# Nanobody substitutions against a type I restriction enzyme R protein domain

The target is a type I restriction enzyme R protein N-terminal domain-containing protein from Bacteroidia.

Target sequence: MQALKLPPFDARVKEEKGKKHIFDIIRKKFVVLTPEEWVRQHFIHFMLAAKYPASLMAVERMVVVNGLRQRADIVLYNRQGKPALIVECKAPEVPVNNTTLAQAARYNIPLQVDYLVVTNGMDNYCILLDKTGQNHQVIGQMPDFETINGKTV

Starting nanobody, numbered sequentially along the chain: QVQLVESGGGSVQAGGSLRLSCAASGQPLILLTMGWFRQAPGKEREGVAALSALYGSTYYADSVKGRFTVSLDNAKNTVYLQMNSLKPEDTALYYCAAANRSTGRVLGPSLYAYWGQGTQVTVSA

The two are predicted to dock like this:
Amino acid sequence: MQALKLPPFDARVKEEKGKKHIFDIIRKKFVVLTPEEWVRQHFIHFMLAAKYPASLMAVERMVVVNGLRQRADIVLYNRQGKPALIVECKAPEVPVNNTTLAQAARYNIPLQVDYLVVTNGMDNYCILLDKTGQNHQVIGQMPDFETINGKTV
Amino acid sequence: QVQLVESGGGSVQAGGSLRLSCAASGQPLILLTMGWFRQAPGKEREGVAALSALYGSTYYADSVKGRFTVSLDNAKNTVYLQMNSLKPEDTALYYCAAANRSTGRVLGPSLYAYWGQGTQVTVSA
């Protein structure tokens, strides 16, 4: 698999029926290893290394907010059970450019979560959204969990 | 980490038009607030127009409303300033600027962390 600009981790990979599978420690199962899944698994471990609680993370979870139903690649909940940060993962060959970022933002802004991350494993962007979904701030590094948790108190 | 390069300046007679370009590199401009500023000799730098690229919100100084239009080309990572009905008082060095946030005083220079070198616009009577 392609080397990413995310910290390496000890990946558990097996082959089953001619396809590689990777163990997902959040979903606690092997999933088909695709280029996008490679990015997703790297980002999961990046978040864990940054001390985000695994018990508050979900992968490929349907998120329901204000009657909207959208599947999130990775969602981090706060301690009150509210979705607080969403990660959109792309395969490394998919550029993170104006089109892909606008698309990810338009998909996720209606969910009114505080943070949106867009990554292809080579470029990573973290965006703080305001309550209206009309304003944002690009932040230079992932916030710590207590900052994320405090936004919704 | 954002570099901005302006172009399209020049000399024009009053009533004419010019189109300024600002090519951004180092970061997708869709995540940025883009501003156009100008500075005449001996004057303070003033905000002319701004664009919050993700939301498509545009802002204009009263002195240029209806004459200037800011726009975006996502494919080229470039923002434009179309300047119509130019007046001699529009003569200035024009700067492109970028900010990592979309709130605050978008026509205020203190919001902006990244600046281009500037392009001269001269409007003769």

Nothing here is tested at the bench: all structures and effects on binding are computed predictions.

## Step 1: Y55F

With Y55F in place, the target is predicted to be engaged far worse than by the starting design, our first reference. Binder Y55, in CDR2, lies against target G133, Q134, N135 and H136 and hydrogen bonds to the backbone of N135. Phenylalanine keeps the ring but lacks the hydroxyl, and the variant has no reliable modelled pose. The hydroxyl probably helps fix the ring against this polar loop.

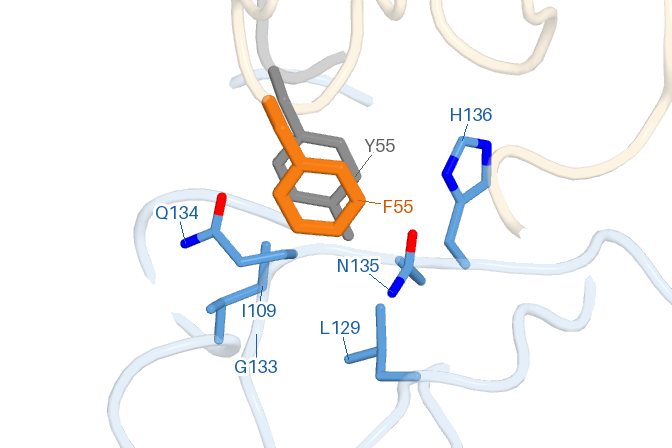
Y55F beside target G133, Q134, N135 and H136, with the old side chain gray, the new one orange and target residues blue. The close-ups each come from a single predicted structure, whose polar contacts are dashed; some don't hold up in repeat predictions, and the text doesn't count them.

## Step 2: L31F and L54K

The binder bearing L31F and L54K is predicted to stick to the target far worse than the reference. Binder L31, in CDR1, nestles among target L101, Y125, I127 and V138, while binder L54, in CDR2, touches target A102, A105 and H136. The variant cannot be placed with confidence. A larger ring could crowd the first site and a charge could be unwelcome at the largely nonpolar second, but the two effects cannot be separated.

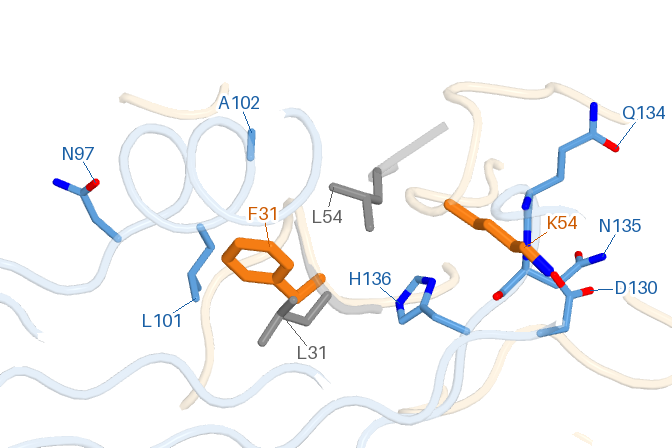
L31F and L54K, laid onto the earlier design's pose, near target L101, A102 and H136.

## Step 3: I30Q

With the reference as the baseline, I30Q sharply lowers predicted affinity. Binder I30, in CDR1, rests against N98, L101 and A102 on a target helix, and its backbone hydrogen bonds to N98. No dependable pose emerges with glutamine. Its flexible, polar side chain is probably a poor cover for the leucine and alanine, which offer no side-chain partner for an amide.

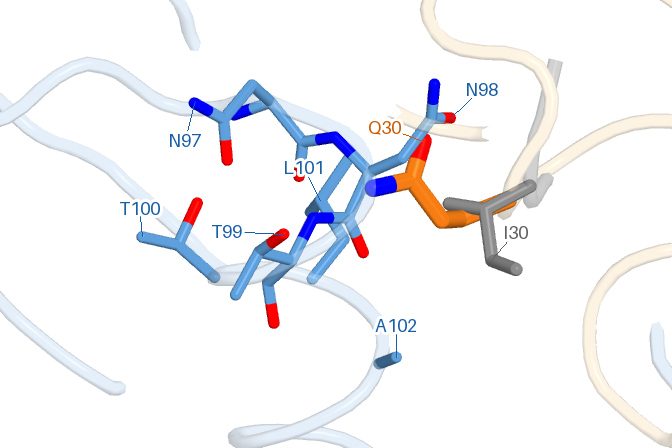
I30Q, laid onto the earlier design's pose, beside target N98, L101 and A102.

## Step 4: T103G

For T103G, predicted binding goes up. Binder T103, in CDR3, leans on target N135, whereas glycine only grazes it. Elsewhere, binder P28 picks up a contact with target N98. Losing a side-chain contact does not readily explain a gain, though glycine's backbone freedom may let the loop settle more comfortably. T103G is carried forward in the new reference.

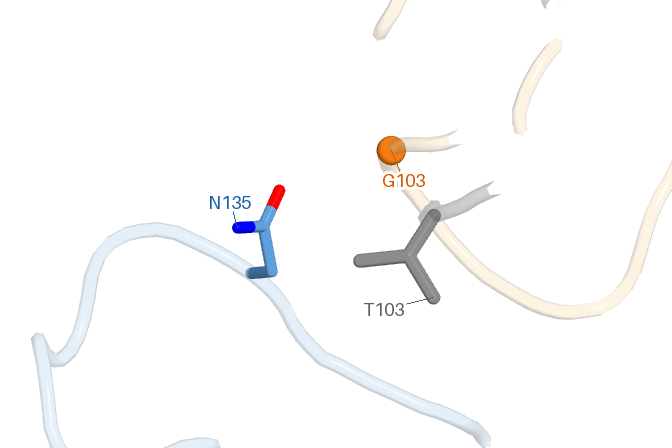
T103G beside target N135.

## Step 5: I30S

The I30S variant shows a large loss in predicted affinity, and its placement on the target is uncertain. Serine could in principle keep the backbone hydrogen bond to target N98, but it is too short to replace isoleucine's contact with target L101 and A102. Together with glutamine, it suggests that binder position 30 depends on a well-fitting nonpolar side chain.

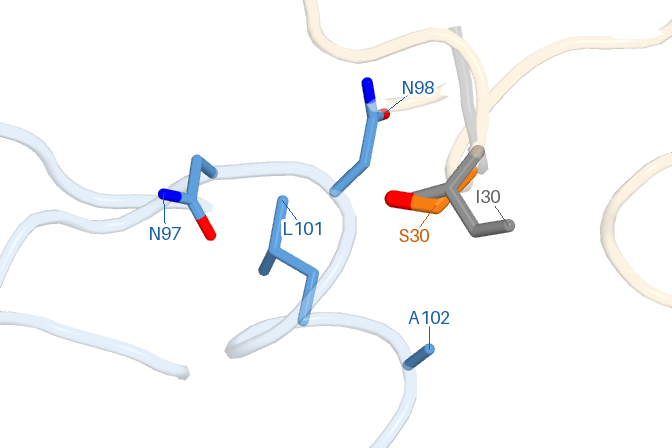
I30S, laid onto the earlier design's pose, with target N97, N98, L101 and A102.

## Step 6: L31M

With L31M in place, modelled engagement of the target is far weaker than with the reference. Besides filling the hydrophobic site formed by target L101, Y125, I127 and V138, binder L31 makes a backbone hydrogen bond to target H136. Methionine is nonpolar and similar in size, yet gives no trustworthy pose. The site appears to select for leucine's branched shape as well as its hydrophobicity.

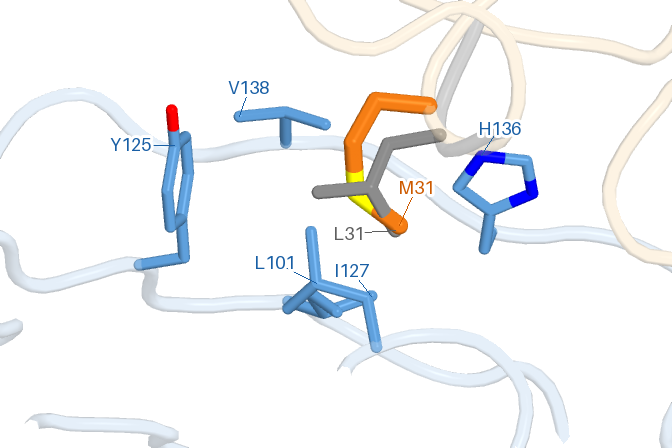
L31M among target L101, Y125, I127, H136 and V138.

## Step 7: L29S and L31F

The binder carrying L29S and L31F is expected to hold the target much less well than the reference. Binder L29, in CDR1, meets the target only through a backbone hydrogen bond to N98, while binder L31 sits in the hydrophobic site. The pose becomes uncertain. L31F is common to this variant and step 2, which makes it a suspect, but it is never tested alone and serine could also disturb the loop.

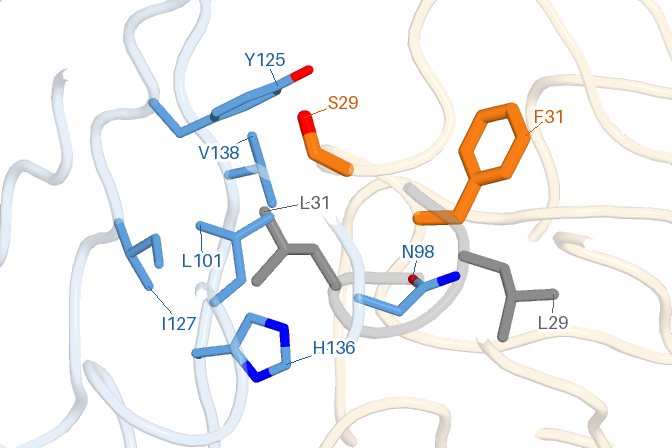
L29S and L31F, laid onto the earlier design's pose, with target N98, L101, Y125, I127, H136 and V138.

## Step 8: P28N

Relative to the reference, P28N greatly reduces predicted affinity. Binder P28, in CDR1, contacts target N97, N98, L101 and Y125, and with asparagine the complex is no longer modelled convincingly. Proline supplies a compact nonpolar ring and restricts the backbone. Asparagine does neither, so it may both weaken the local fit and loosen the loop that presents binder I30 and L31.

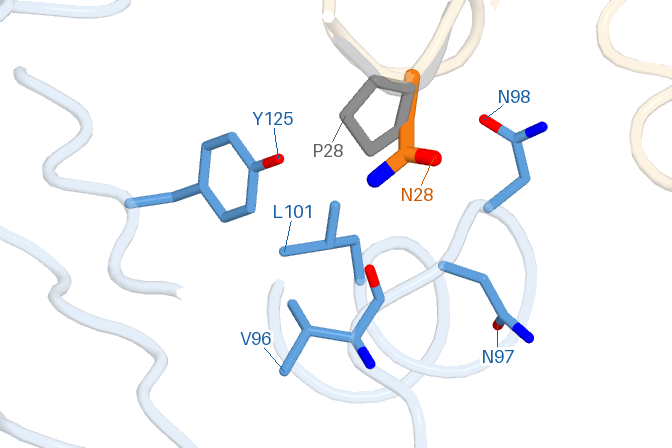
P28N, laid onto the earlier design's pose, near target N97, N98, L101 and Y125.

## Step 9: L31H

For L31H, computed binding drops steeply. Leucine's contacts with target L101, Y125, I127 and V138 give way to an unresolved pose. Histidine brings a flat ring whose nitrogens need polar partners, and this site is mostly hydrocarbon. As with methionine, a mismatch in shape is plausible, here compounded by polarity.

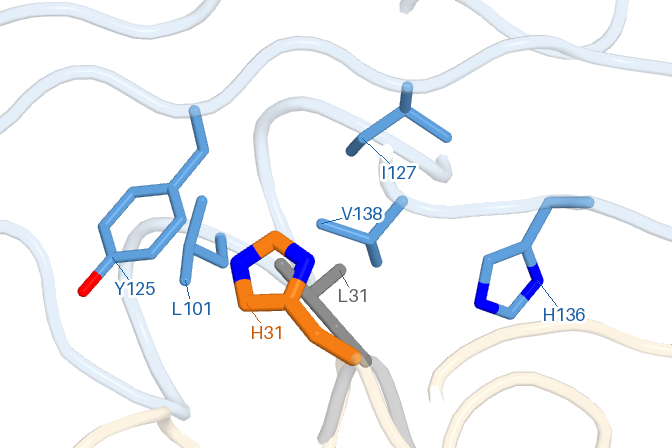
L31H, laid onto the earlier design's pose, among target L101, Y125, I127, H136 and V138.

## Step 10: I30S and S102Y

Combining I30S with S102Y gives a large loss in predicted affinity and no credible pose. In the reference, binder I30 covers the target helix, and binder S102, in CDR3, hydrogen bonds to the backbone of target H136 through both its main chain and its hydroxyl. Tyrosine is unlikely to reproduce that short-range hydroxyl bond. However, I30S alone already produces a large predicted loss, so this step says little about S102Y.

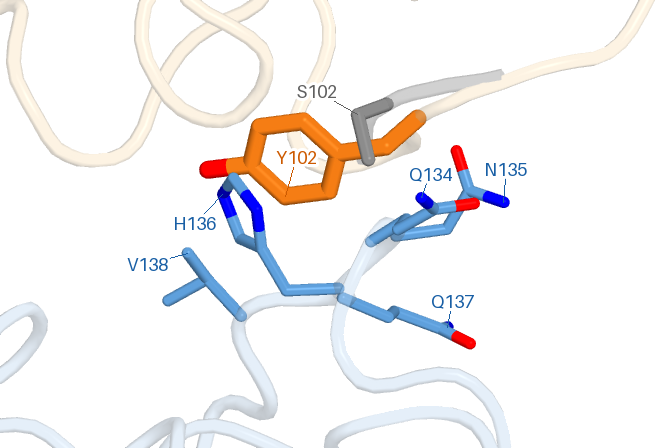
S102Y, laid onto the earlier design's pose, beside target N135, H136 and Q137.

## Step 11: P28Y and N100H

With P28Y and N100H in place, the target is predicted to be bound much more weakly than by the reference. Binder P28 sits against target L101, Y125 and neighbouring asparagines. Binder N100, in CDR3, touches target V138 and pairs with it backbone to backbone. The variant's position is poorly defined. Losing proline would be consistent with step 8, but histidine may contribute too.

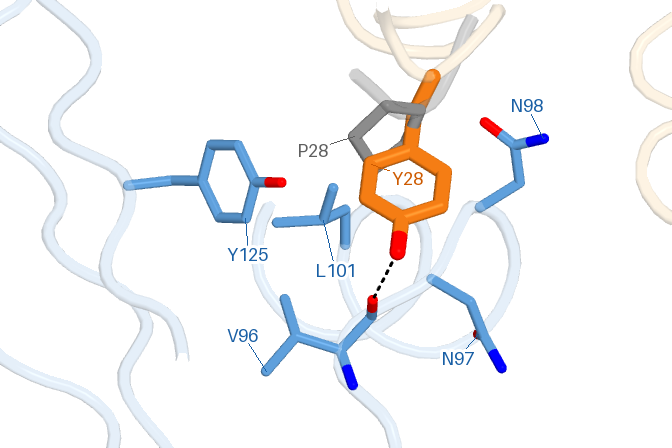
P28Y near target N97, N98, L101 and Y125.

## Step 12: L29I

The binder bearing L29I is predicted to stick to the target better than the reference. Both residues make the same backbone hydrogen bond to target N98, so the contacts do not explain the gain. Isoleucine branches closer to the backbone and may steady CDR1 in a useful conformation. L29I joins T103G in the reference.

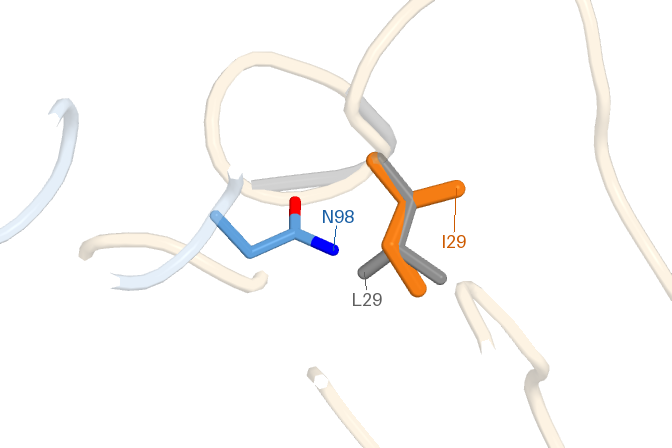
L29I beside target N98.

## Step 13: Y55W

Against the reference, Y55W lowers predicted affinity by a wide margin. Binder Y55 at this stage lies along target Q134, N135 and H136 and hydrogen bonds to H136. With tryptophan the pose shifts, and the new ring touches target N124 instead. Binder L54 also loses its contact with target A102 and a backbone hydrogen bond to target R106. Since phenylalanine also fares badly, aromaticity seems insufficient here: the site probably needs tyrosine's size and hydroxyl placement.

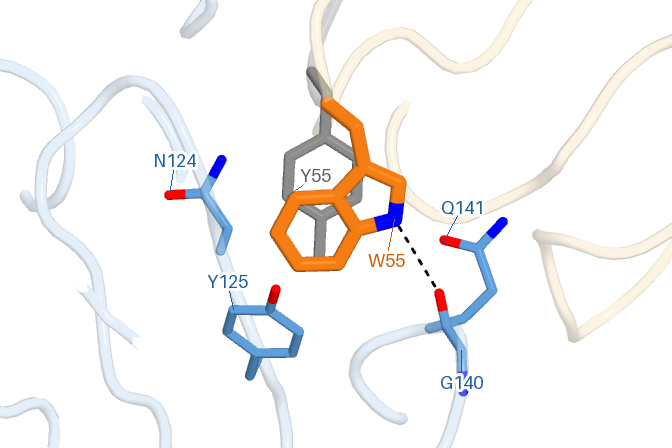
Y55W, with the old binder laid onto the new pose, near target N124, Y125, G140 and Q141.

## Step 14: L31N and S102T

For L31N with S102T, predicted binding falls a long way, and no pose can be trusted. Asparagine puts a polar amide where binder L31 meets the hydrophobic site. Threonine adds a methyl group to binder S102, which now hydrogen bonds to target N135 as well as H136. The earlier results at position 31 point toward L31N, but leave the effect of threonine open.

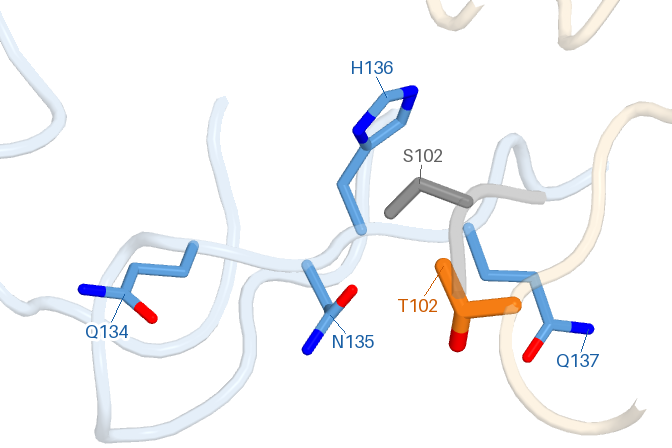
S102T, laid onto the earlier design's pose, beside target Q134, N135, H136 and Q137.

## Step 15: I30W

The I30W variant brings a large loss in computed affinity. Binder I30 contacts target N98, L101 and A102. Tryptophan instead reaches target N97, A102, A105 and V118 and hydrogen bonds to the backbone of V96. New contacts also form between binder P28 and target V96, binder A53 and target R106, and binder L54 and target I109.

However, the backbone hydrogen bonds from binder positions 29 and 30 to target N98 disappear, and binder P28 leaves target N98 and L101. The bulky ring seems to push CDR1 out of its seat, at a cost the new contacts do not repay.

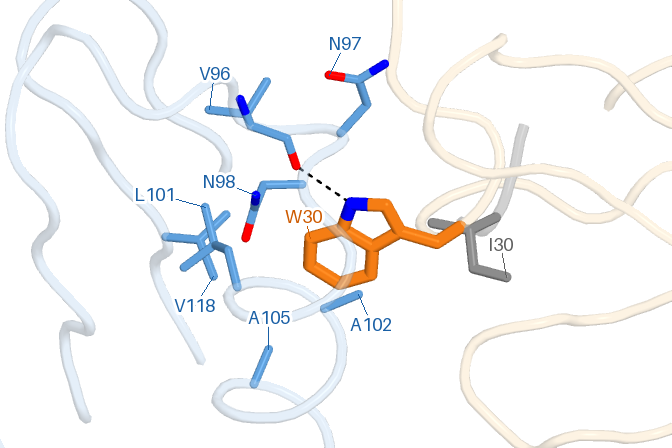
I30W with target V96, N97, N98, L101, A102, A105 and V118.

## Step 16: S52K and N100L

With S52K and N100L in place, the target is predicted to be engaged better than by the reference. Binder S52, in CDR2, has no consistent target contact, whereas the longer lysine hydrogen bonds to target N135 and the backbone of Q134. Binder L100 keeps asparagine's backbone pairing and contact with target V138, and its nonpolar side chain may suit valine better.

Binder Y55 also gains a hydrogen bond to the backbone of target H136, while binder P28 loses touch with target N97 and N98. Neither substitution is tested alone, so the gain belongs to the pair, and both are kept.

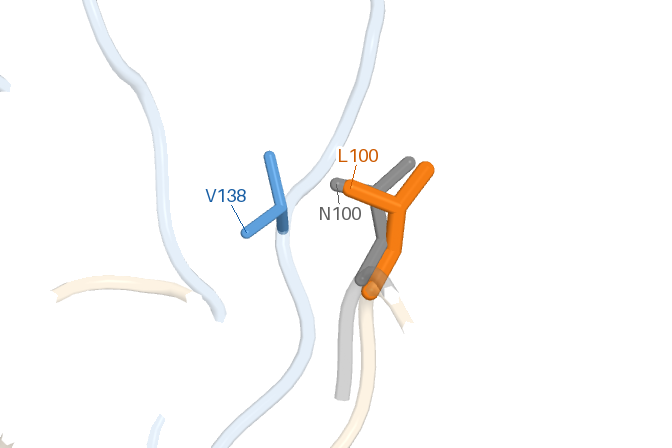
N100L beside target V138.

## The resulting design

The best design combines L29I, S52K, N100L and T103G. It is predicted to bind far better than the starting nanobody, and its interface is modelled with confidence.

Final sequence: QVQLVESGGGSVQAGGSLRLSCAASGQPIILLTMGWFRQAPGKEREGVAALKALYGSTYYADSVKGRFTVSLDNAKNTVYLQMNSLKPEDTALYYCAAALRSGGRVLGPSLYAYWGQGTQVTVSA

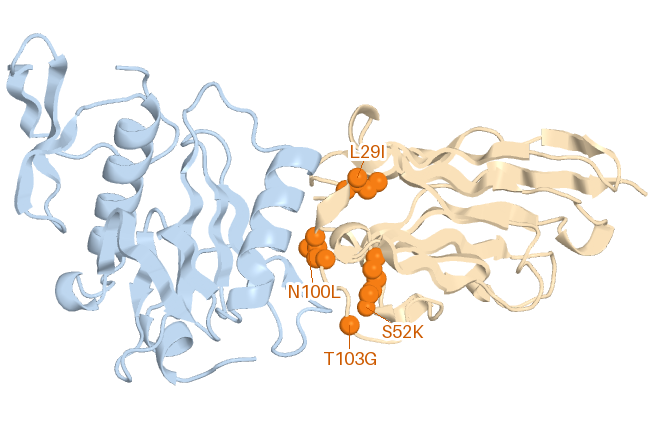
The whole final complex, with the target pale blue, the binder pale orange and side chains that differ from the start as orange spheres.

## What this target wants

The predictions favor a closely fitted CDR1: proline at binder position 28 against target L101 and Y125, isoleucine at 30 on the helix, and leucine at 31 among target L101, Y125, I127 and V138. Isoleucine is preferred to leucine at 29. Target N98 appears to anchor this region, hydrogen bonding to the backbones of binder I29 and I30 and to framework residues N74 and N77.

Along target Q134 to V138, the predictions favor hydrogen bonding, with tyrosine at binder position 55 and CDR3 backbone pairing from positions 100 and 102. Lysine at 52 and leucine at 100 are favored together, as is glycine at 103 on its own. Binder L54 and S102 are reasonable to retain, although neither is changed in isolation.

The predictions argue against polar or oversized residues at binder positions 30 and 31, and against giving up proline at 28. Even L31M and Y55F carry large predicted losses. The room for improvement appears to lie beside these core contacts, in substitutions that leave them in place.